The binder covers a largely hydrophobic groove on a DUF2000 domain-containing protein from Pseudomonadota. It lays a strand between two of the target's strands, while one of its helices reaches the target's C-terminal loop. All structures and binding effects here are predicted by computation rather than measured.

Target: MAIGFIANTASVLSLSIGKQHPEIIGKDINDSDGHNHHGITILPVPVLKGTAPLLHHLREQVRPYEHQVTVVDLIDTTRTTQTYMEYSKQMLSTPTEQLIFCGMALYGPKKLVNKFTGNLGLLR

Starting binder: QRHRLRRGLSDELLAELELLKKLRKERPNIIEVVDGPPESEAEEEEGAREQREFWEESERLMDAEIRAYEEAIEELLERLRQ

Folding the sequences together gives this model.
Amino acid sequence: MAIGFIANTASVLSLSIGKQHPEIIGKDINDSDGHNHHGITILPVPVLKGTAPLLHHLREQVRPYEHQVTVVDLIDTTRTTQTYMEYSKQMLSTPTEQLIFCGMALYGPKKLVNKFTGNLGLLR
Amino acid sequence: QRHRLRRGLSDELLAELELLKKLRKERPNIIEVVDGPPESEAEEEEGAREQREFWEESERLMDAEIRAYEEAIEELLERLRQ
Repeated sequence: MAIGFIANTASVLSLSIGKQHPEIIGKDINDSDGHNHHGITILPVPVLKGTAPLLHHLREQVRPYEHQVTVVDLIDTTRTTQTYMEYSKQMLSTPTEQLIFCGMALYGPKKLVNKFTGNLGLLR
Repeated sequence: QRHRLRRGLSDELLAELELLKKLRKERPNIIEVVDGPPESEAEEEEGAREQREFWEESERLMDAEIRAYEEAIEELLERLRQ
């Protein structure tokens, strides 16, 4: 797996989390020369190592808890299609059990998120 | 005028402290999991231990930051009394 592929997966997941929870983005800040720097996340964003089968299983485990946990998934379909319209059409024709997960982000209560992910290792 | 500027700075510090305290009390976690390169069983165990240490350190750092804000605010308020 190319490192750029992994970095892109994490980036795409973070964009969706940031849109849904904009309060995690801090204030703009100035450096000592007075130049402004746009705010970034105020929460740490650790990235863990999984596999496609593990991600598929995890997605099903979290599904009943979506009222408490925001879940964003990234499906390999996004990498074999060229436009969002094409992606949307292909997803409509694909049953969940046939989906191949590239990554997943969870945002929610500490204990609940740790229940699903606490035994996974940091990505190296 | 100086007191008004210092009070404005104090209000900004207090707002940031309240945000940090709220986050500390009701802190959500963001976790991302990616399909990644294969690892040995030893590497997986080390990675899991590293995740636990990461969260412990993150909490320690947040607690320290809260204390630093409290100290800064107290120092500023003490100066205003003089």

Each step is compared with the template, the best design so far.

## Step 1: E32V+D35P

In the binder's strand, Glu32 hydrogen-bonds to target Ser14, and Asp35 pairs with the backbone of target Cys102. Assuming the binder acquires both edits, the complex is predicted to be about as stable as before, so the template stays. Both hydrogen bonds go, but Val32 keeps its backbone pairing and Pro35 reaches target Leu55, which may compensate.

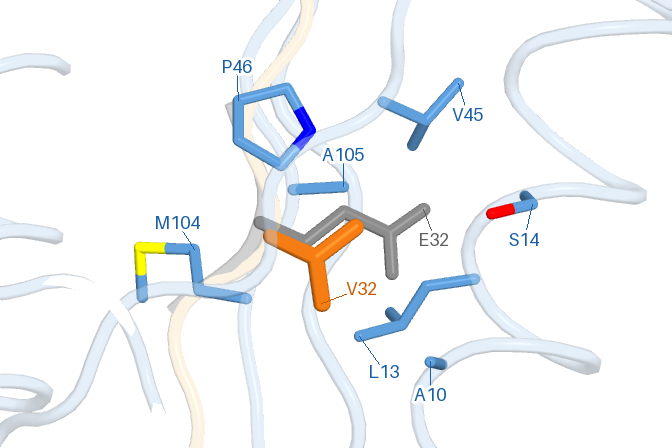
E32V near target Ala10, Ser14 and Val45, with the old side chain gray, the new one orange and target residues blue. Each close-up shows one of several predicted models, with close polar atoms joined by dashes; some don't hold up in repeat predictions, and the text doesn't count them.

## Step 2: G47Q+Q51R

In the binder's second helix, Gly47 and Gln51 hydrogen-bond to the backbone of the target's C-terminal loop. With these edits, the binder is expected to bind far less strongly, and both are dropped. No reliable pose emerges, so crowding by the larger side chains is only a guess.

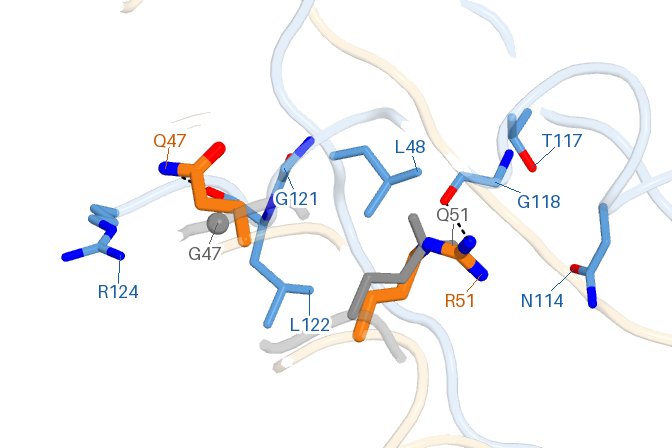
G47Q+Q51R with target Thr117, Gly118 and Leu122.

## Step 3: E43K+A48E

In the same helix, Glu43 grazes target Arg124, and Ala48 grazes target Asn119 through Gly121. Predicted affinity goes down, and the template stands. Lys43 finds no stable partner, while Glu48 rests on target Asn119. Reversing a charge near the arginine or placing one against the loop could be responsible.

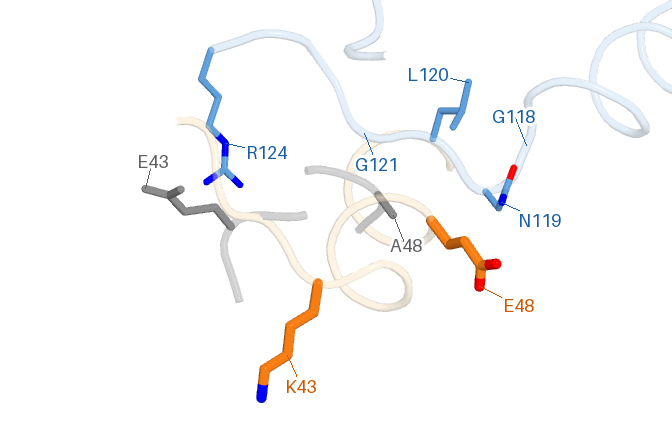
E43K+A48E with target Asn119, Gly121 and Arg124.

## Step 4: N29I+I31Y

On the strand, Asn29 hydrogen-bonds to target Asn114, and Ile31 lies against target Leu48, Val113 and Thr117. The edited complex is predicted to be less stable and is set aside. Ile29 cannot make that side-chain bond, and Tyr31 extends to target Pro46. Either lost polarity or added bulk may hurt.

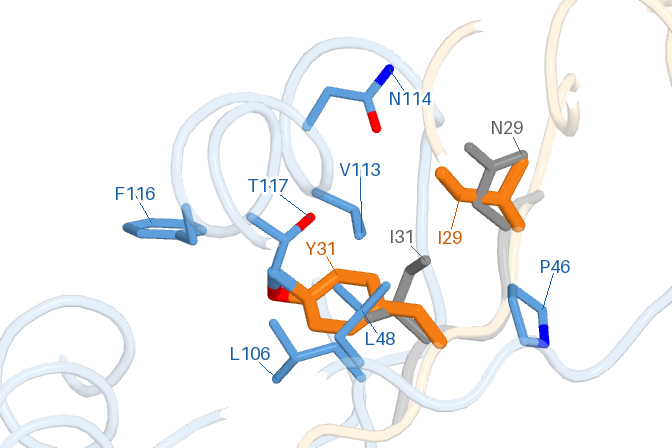
N29I+I31Y with target Pro46, Val113 and Asn114.

## Step 5: V33A+E43Q

Binder Val33 sits among target Leu48, Leu55 and Leu120, while Glu43 skims target Arg124. Edited this way, the binder is expected to bind less strongly, so neither edit stays. Gln43 remains marginal, and Ala33 reaches only Leu48 of those leucines, probably leaving a hydrophobic pocket underfilled.

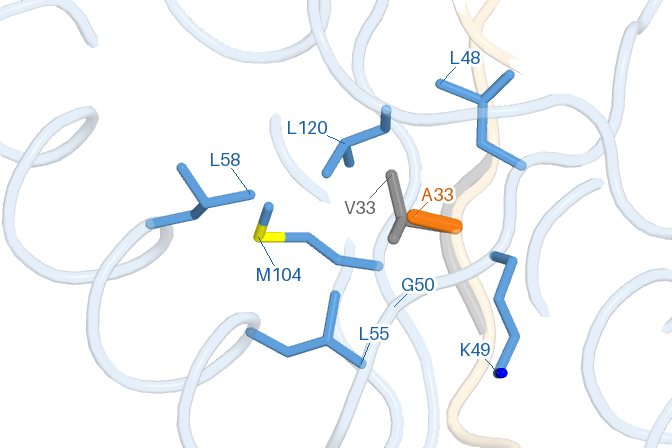
V33A with target Leu48, Leu55 and Leu120.

## Step 6: E16Q+I30L

Glu16, in the binder's first helix, brushes target Lys27, and Ile30 contacts target Leu43, Val45 and Tyr107. Predicted affinity stays about the same, as does the template. Gln16 has no lasting contact, and Leu30 trades target Leu43 for Ile17, apparently an even hydrophobic exchange.

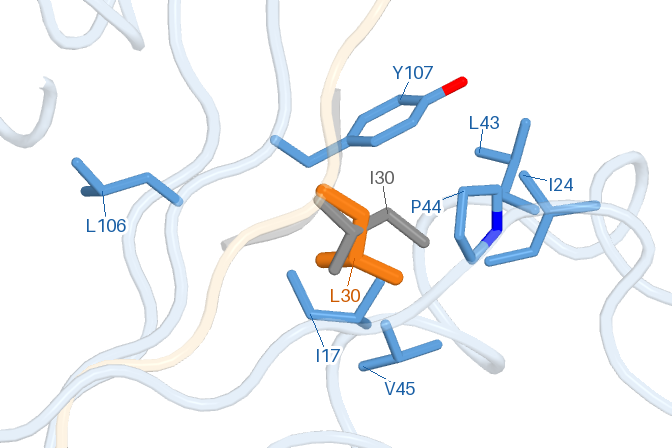
I30L with target Ile17, Leu43, Val45 and Tyr107.

## Step 7: P28H+E44R

Pro28 opens the binder's strand against target Tyr107, and Glu44 lies at the edge of target Gly121. With both edits, the complex is predicted to be more stable, and this becomes the template. His28 extends over target Gly108 and Pro109, while Arg44 hydrogen-bonds to the backbone of target Asn119. Either could account for the gain.

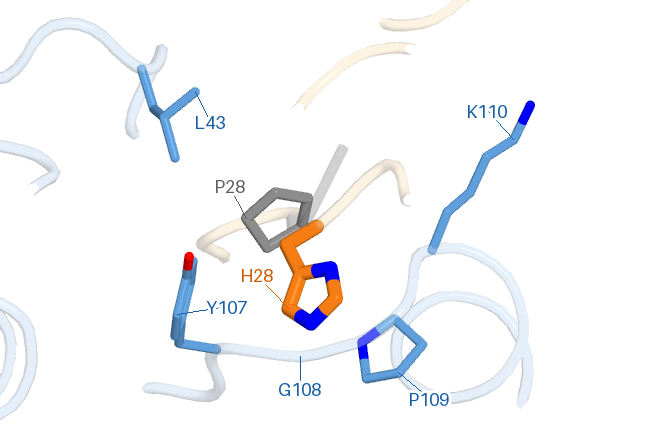
P28H with target Tyr107, Gly108 and Pro109.

## Step 8: A48L+Q51H

Binder Ala48 touches target Asn119, and Gln51 hydrogen-bonds to the backbone of target Thr117 and Leu120. This variant is expected to bind about as strongly, and is not adopted. His51 keeps the bond to Leu120, while Leu48 spreads along the target loop. That packing may offset the lost bonds to Thr117 and from binder Arg44.

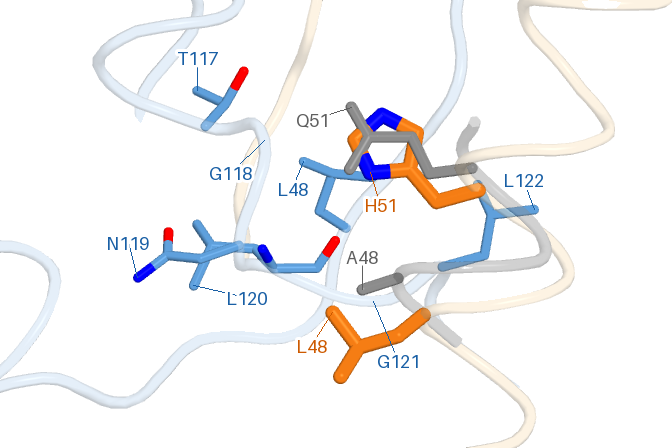
A48L+Q51H with target Thr117, Asn119 and Leu120.

## Step 9: I31A+G36I

Binder Ile31 covers target Leu48, Val113 and Thr117, and Gly36, just past the strand, bonds to the backbone of target Gly50. Predicted affinity is essentially unchanged, and the template holds. Ala31 gives up Leu48 and Val113, while Ile36 gains target Ile6 and Lys49, so a gain may mask a loss.

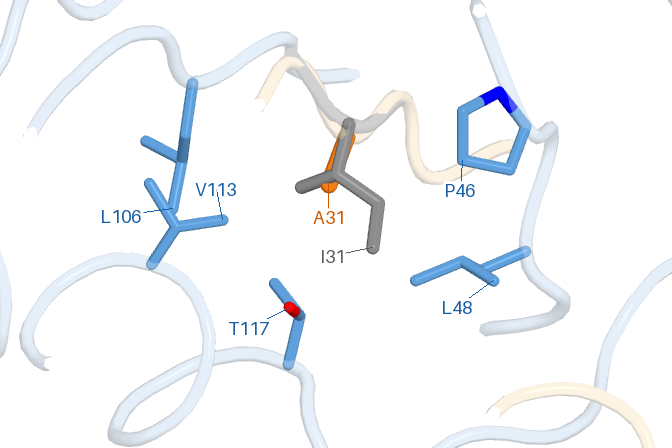
I31A with target Leu48, Val113 and Thr117.

## Step 10: E32Y+V33L

Binder Glu32 bonds to target Ser14, and Val33 occupies the leucine pocket. Assuming both are replaced, the complex is predicted to be less stable, so the pair is discarded. Tyr32 still bonds to Ser14, while Leu33 leaves target Leu48 for Leu58 and Met104. Larger neighbours may strain the strand's fit, since binder Ile30 also loses target Val45.

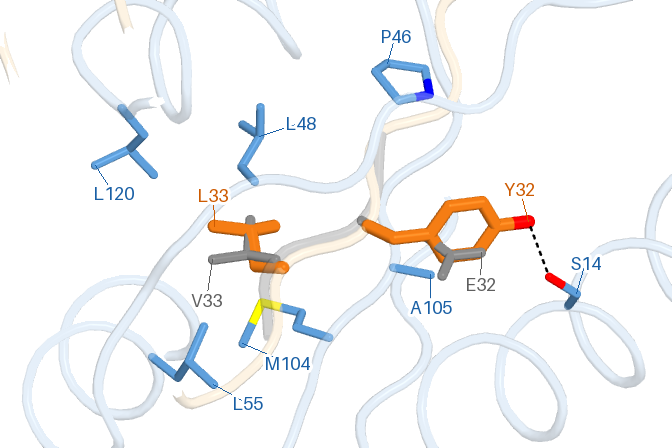
E32Y+V33L with target Ser14, Leu48, Leu55 and Met104.

## Step 11: R27A+R44F

Arg27, just before the binder's strand, lies against target Lys110, and Arg44 bonds to target Asn119. The edited binder is expected to bind less strongly and is not kept. Ala27 retains only a backbone bond to the lysine, and Phe44 merely skims the loop. Lost packing or the lost hydrogen bond could explain it.

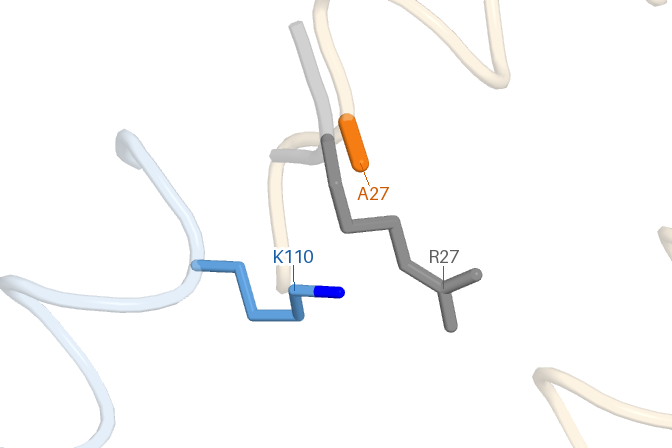
R27A with target Lys110.

## Step 12: R27D+G36S

Binder Arg27 holds a positive charge beside target Lys110, and Gly36 meets target Gly50 backbone to backbone. Predicted affinity goes up, giving a new template. Asp27 forms a salt bridge with the lysine, and Ser36 adds a side-chain hydrogen bond to the Gly50 backbone. Both plausibly help, though their shares are unknown.

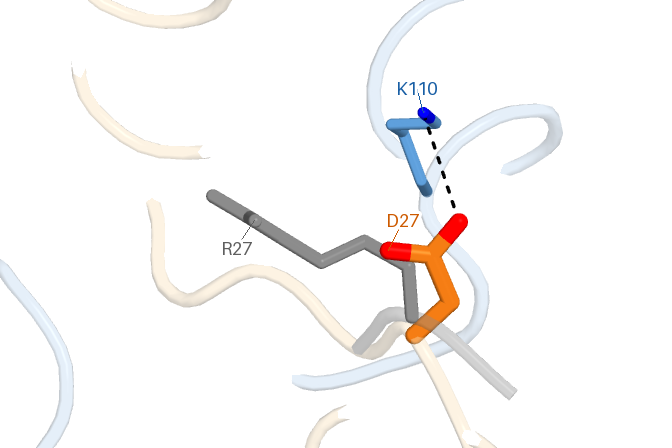
R27D with target Lys110.

## Step 13: H28F+Q51S

Binder His28 covers target Tyr107 through Pro109, and Gln51 bonds to the target's C-terminal loop. With these edits, the complex is predicted to be far less stable, and the template stays. Phe28 keeps the same partners, but Ser51 hardly reaches the loop. Losing that anchor is the likelier cause, since His51 retained a bond there and was tolerated.

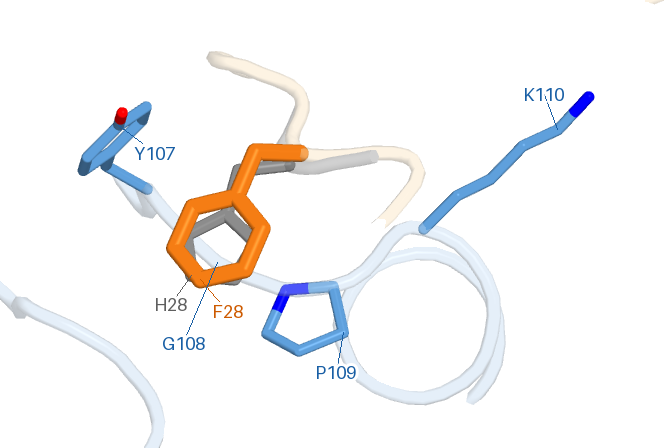
H28F with target Tyr107, Gly108 and Pro109.

## Step 14: E32M+E46D

Binder Glu32 bonds to target Ser14, while Glu46 has no persistent partner. The variant is expected to bind about as strongly, and is not carried forward. Met32 packs against target Leu13 and Ser14 with its backbone pairing intact, and Asp46 only grazes target Arg124. The serine bond looks replaceable.

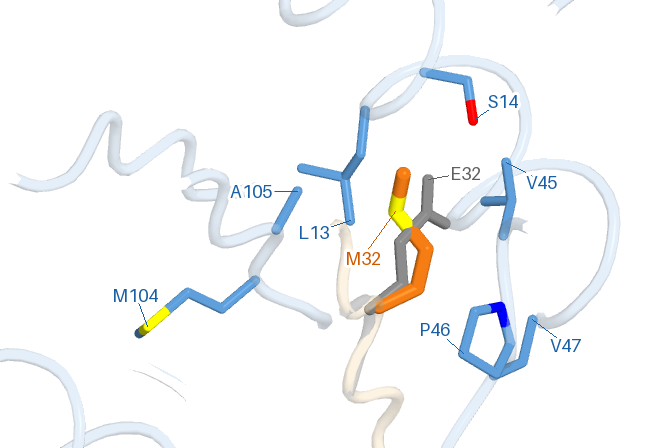
E32M with target Leu13, Ser14 and Val45.

## Step 15: H28N+E32V

Binder His28 reaches target Pro109, and Glu32 contacts target Ala10, Ser14 and Val45, among others. Predicted affinity stays about level, leaving the template in place. Asn28 loses the proline, and Val32 packs only against Ala10. Its backbone bonds to target Pro46 and Leu48 survive, and may matter more than its side chain.

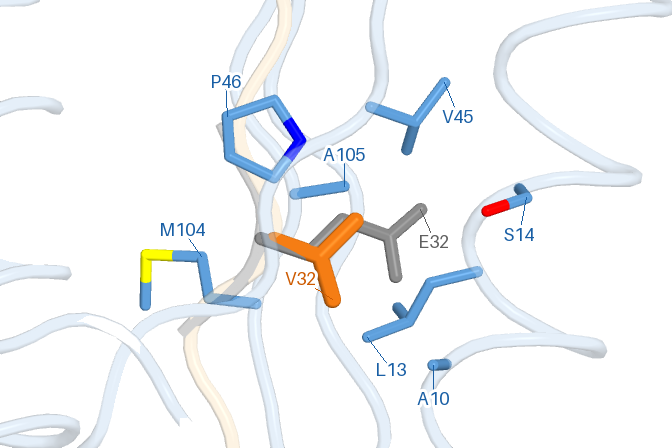
E32V with target Ala10, Ser14 and Pro46.

## Step 16: E12V+A48T

Glu12, in the binder's first helix, forms a salt bridge with target Lys27, and Ala48 touches target Asn119. Assuming both edits, the complex is predicted to be about as stable, so neither is retained. Val12 loses the bridge, and Thr48 adds target Leu120. These peripheral changes may be minor or may cancel.

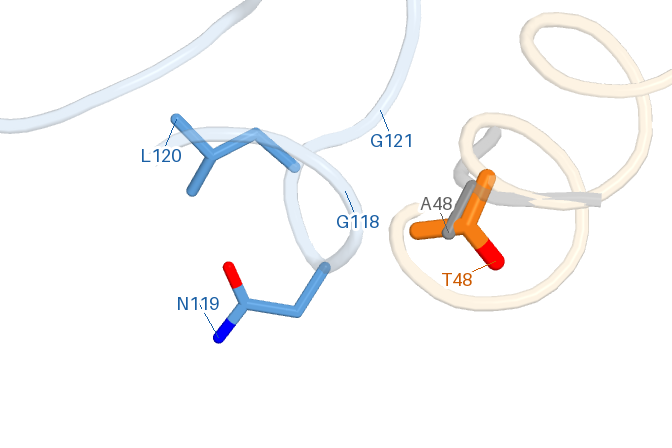
A48T with target Asn119 and Leu120.

## Step 17: L19H+N29R

Leu19, in the binder's first helix, rests on target Ile42, and Asn29 pairs with target Gly108 beside Lys110. The edited binder is expected to bind more strongly and becomes the template. His19 hydrogen-bonds to the backbone of target Glu23, and Arg29 adds packing against target Val113. These gains may outweigh the like charge now near Lys110.

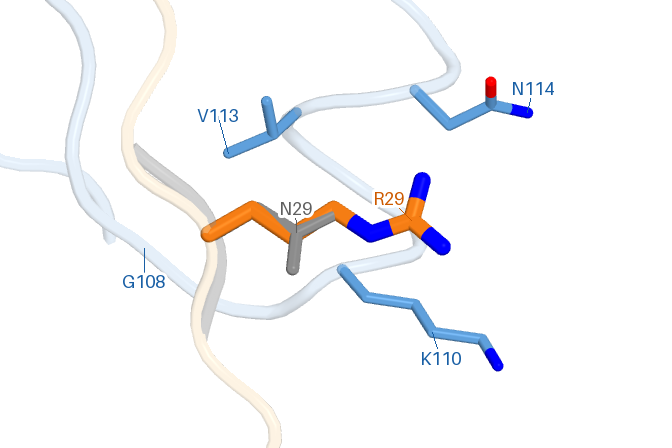
N29R with target Gly108, Lys110 and Val113.

## What the target wants

The best design carries L19H+R27D+P28H+N29R+G36S+E44R and is predicted to bind far more strongly than the starting binder, with a confidently modelled interface.

Final binder: QRHRLRRGLSDELLAELEHLKKLRKEDHRIIEVVDSPPESEAEREEGAREQREFWEESERLMDAEIRAYEEAIEELLERLRQ

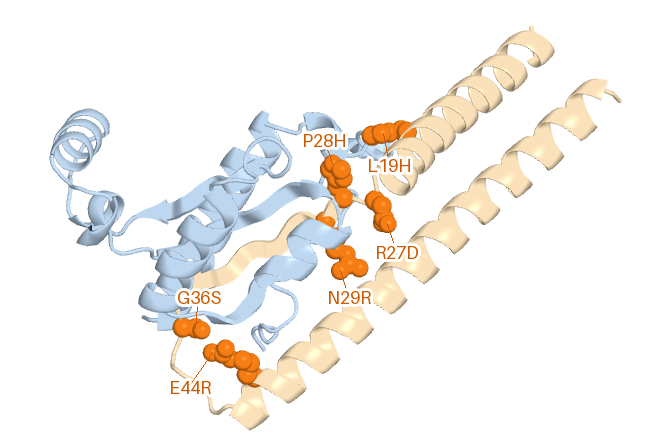
The final complex, with the target pale blue, the binder pale orange and side chains that differ from the start as orange spheres.

The predictions favor a binder strand, residues 28 to 35, that pairs with target backbone on both sides. It carries aliphatic side chains at 30, 31 and 34, and valine at 33, where both smaller and larger replacements appear in designs predicted to be weaker. Position 32 accepts glutamate, valine or methionine. Tyrosine at 31 or 32 is suspect.

In the second helix, the predictions favor keeping Gly47 and giving position 51 a polar side chain that reaches the target loop's backbone, glutamine or histidine. Arginine and serine there accompany the largest predicted losses. Position 48 tolerates uncharged side chains, with glutamate best avoided, while the untested binder Phe54 and Trp55 cover target Pro44 and Pro46.

Around the rim, the favored designs have Asp27 beside target Lys110, His28 and Arg29 at the start of the strand, and hydrogen-bond donors at 19, 36 and 44. These arrived in pairs, so none earns credit alone, and neither the Asp27 salt bridge nor the Arg44 bond persists in the final model.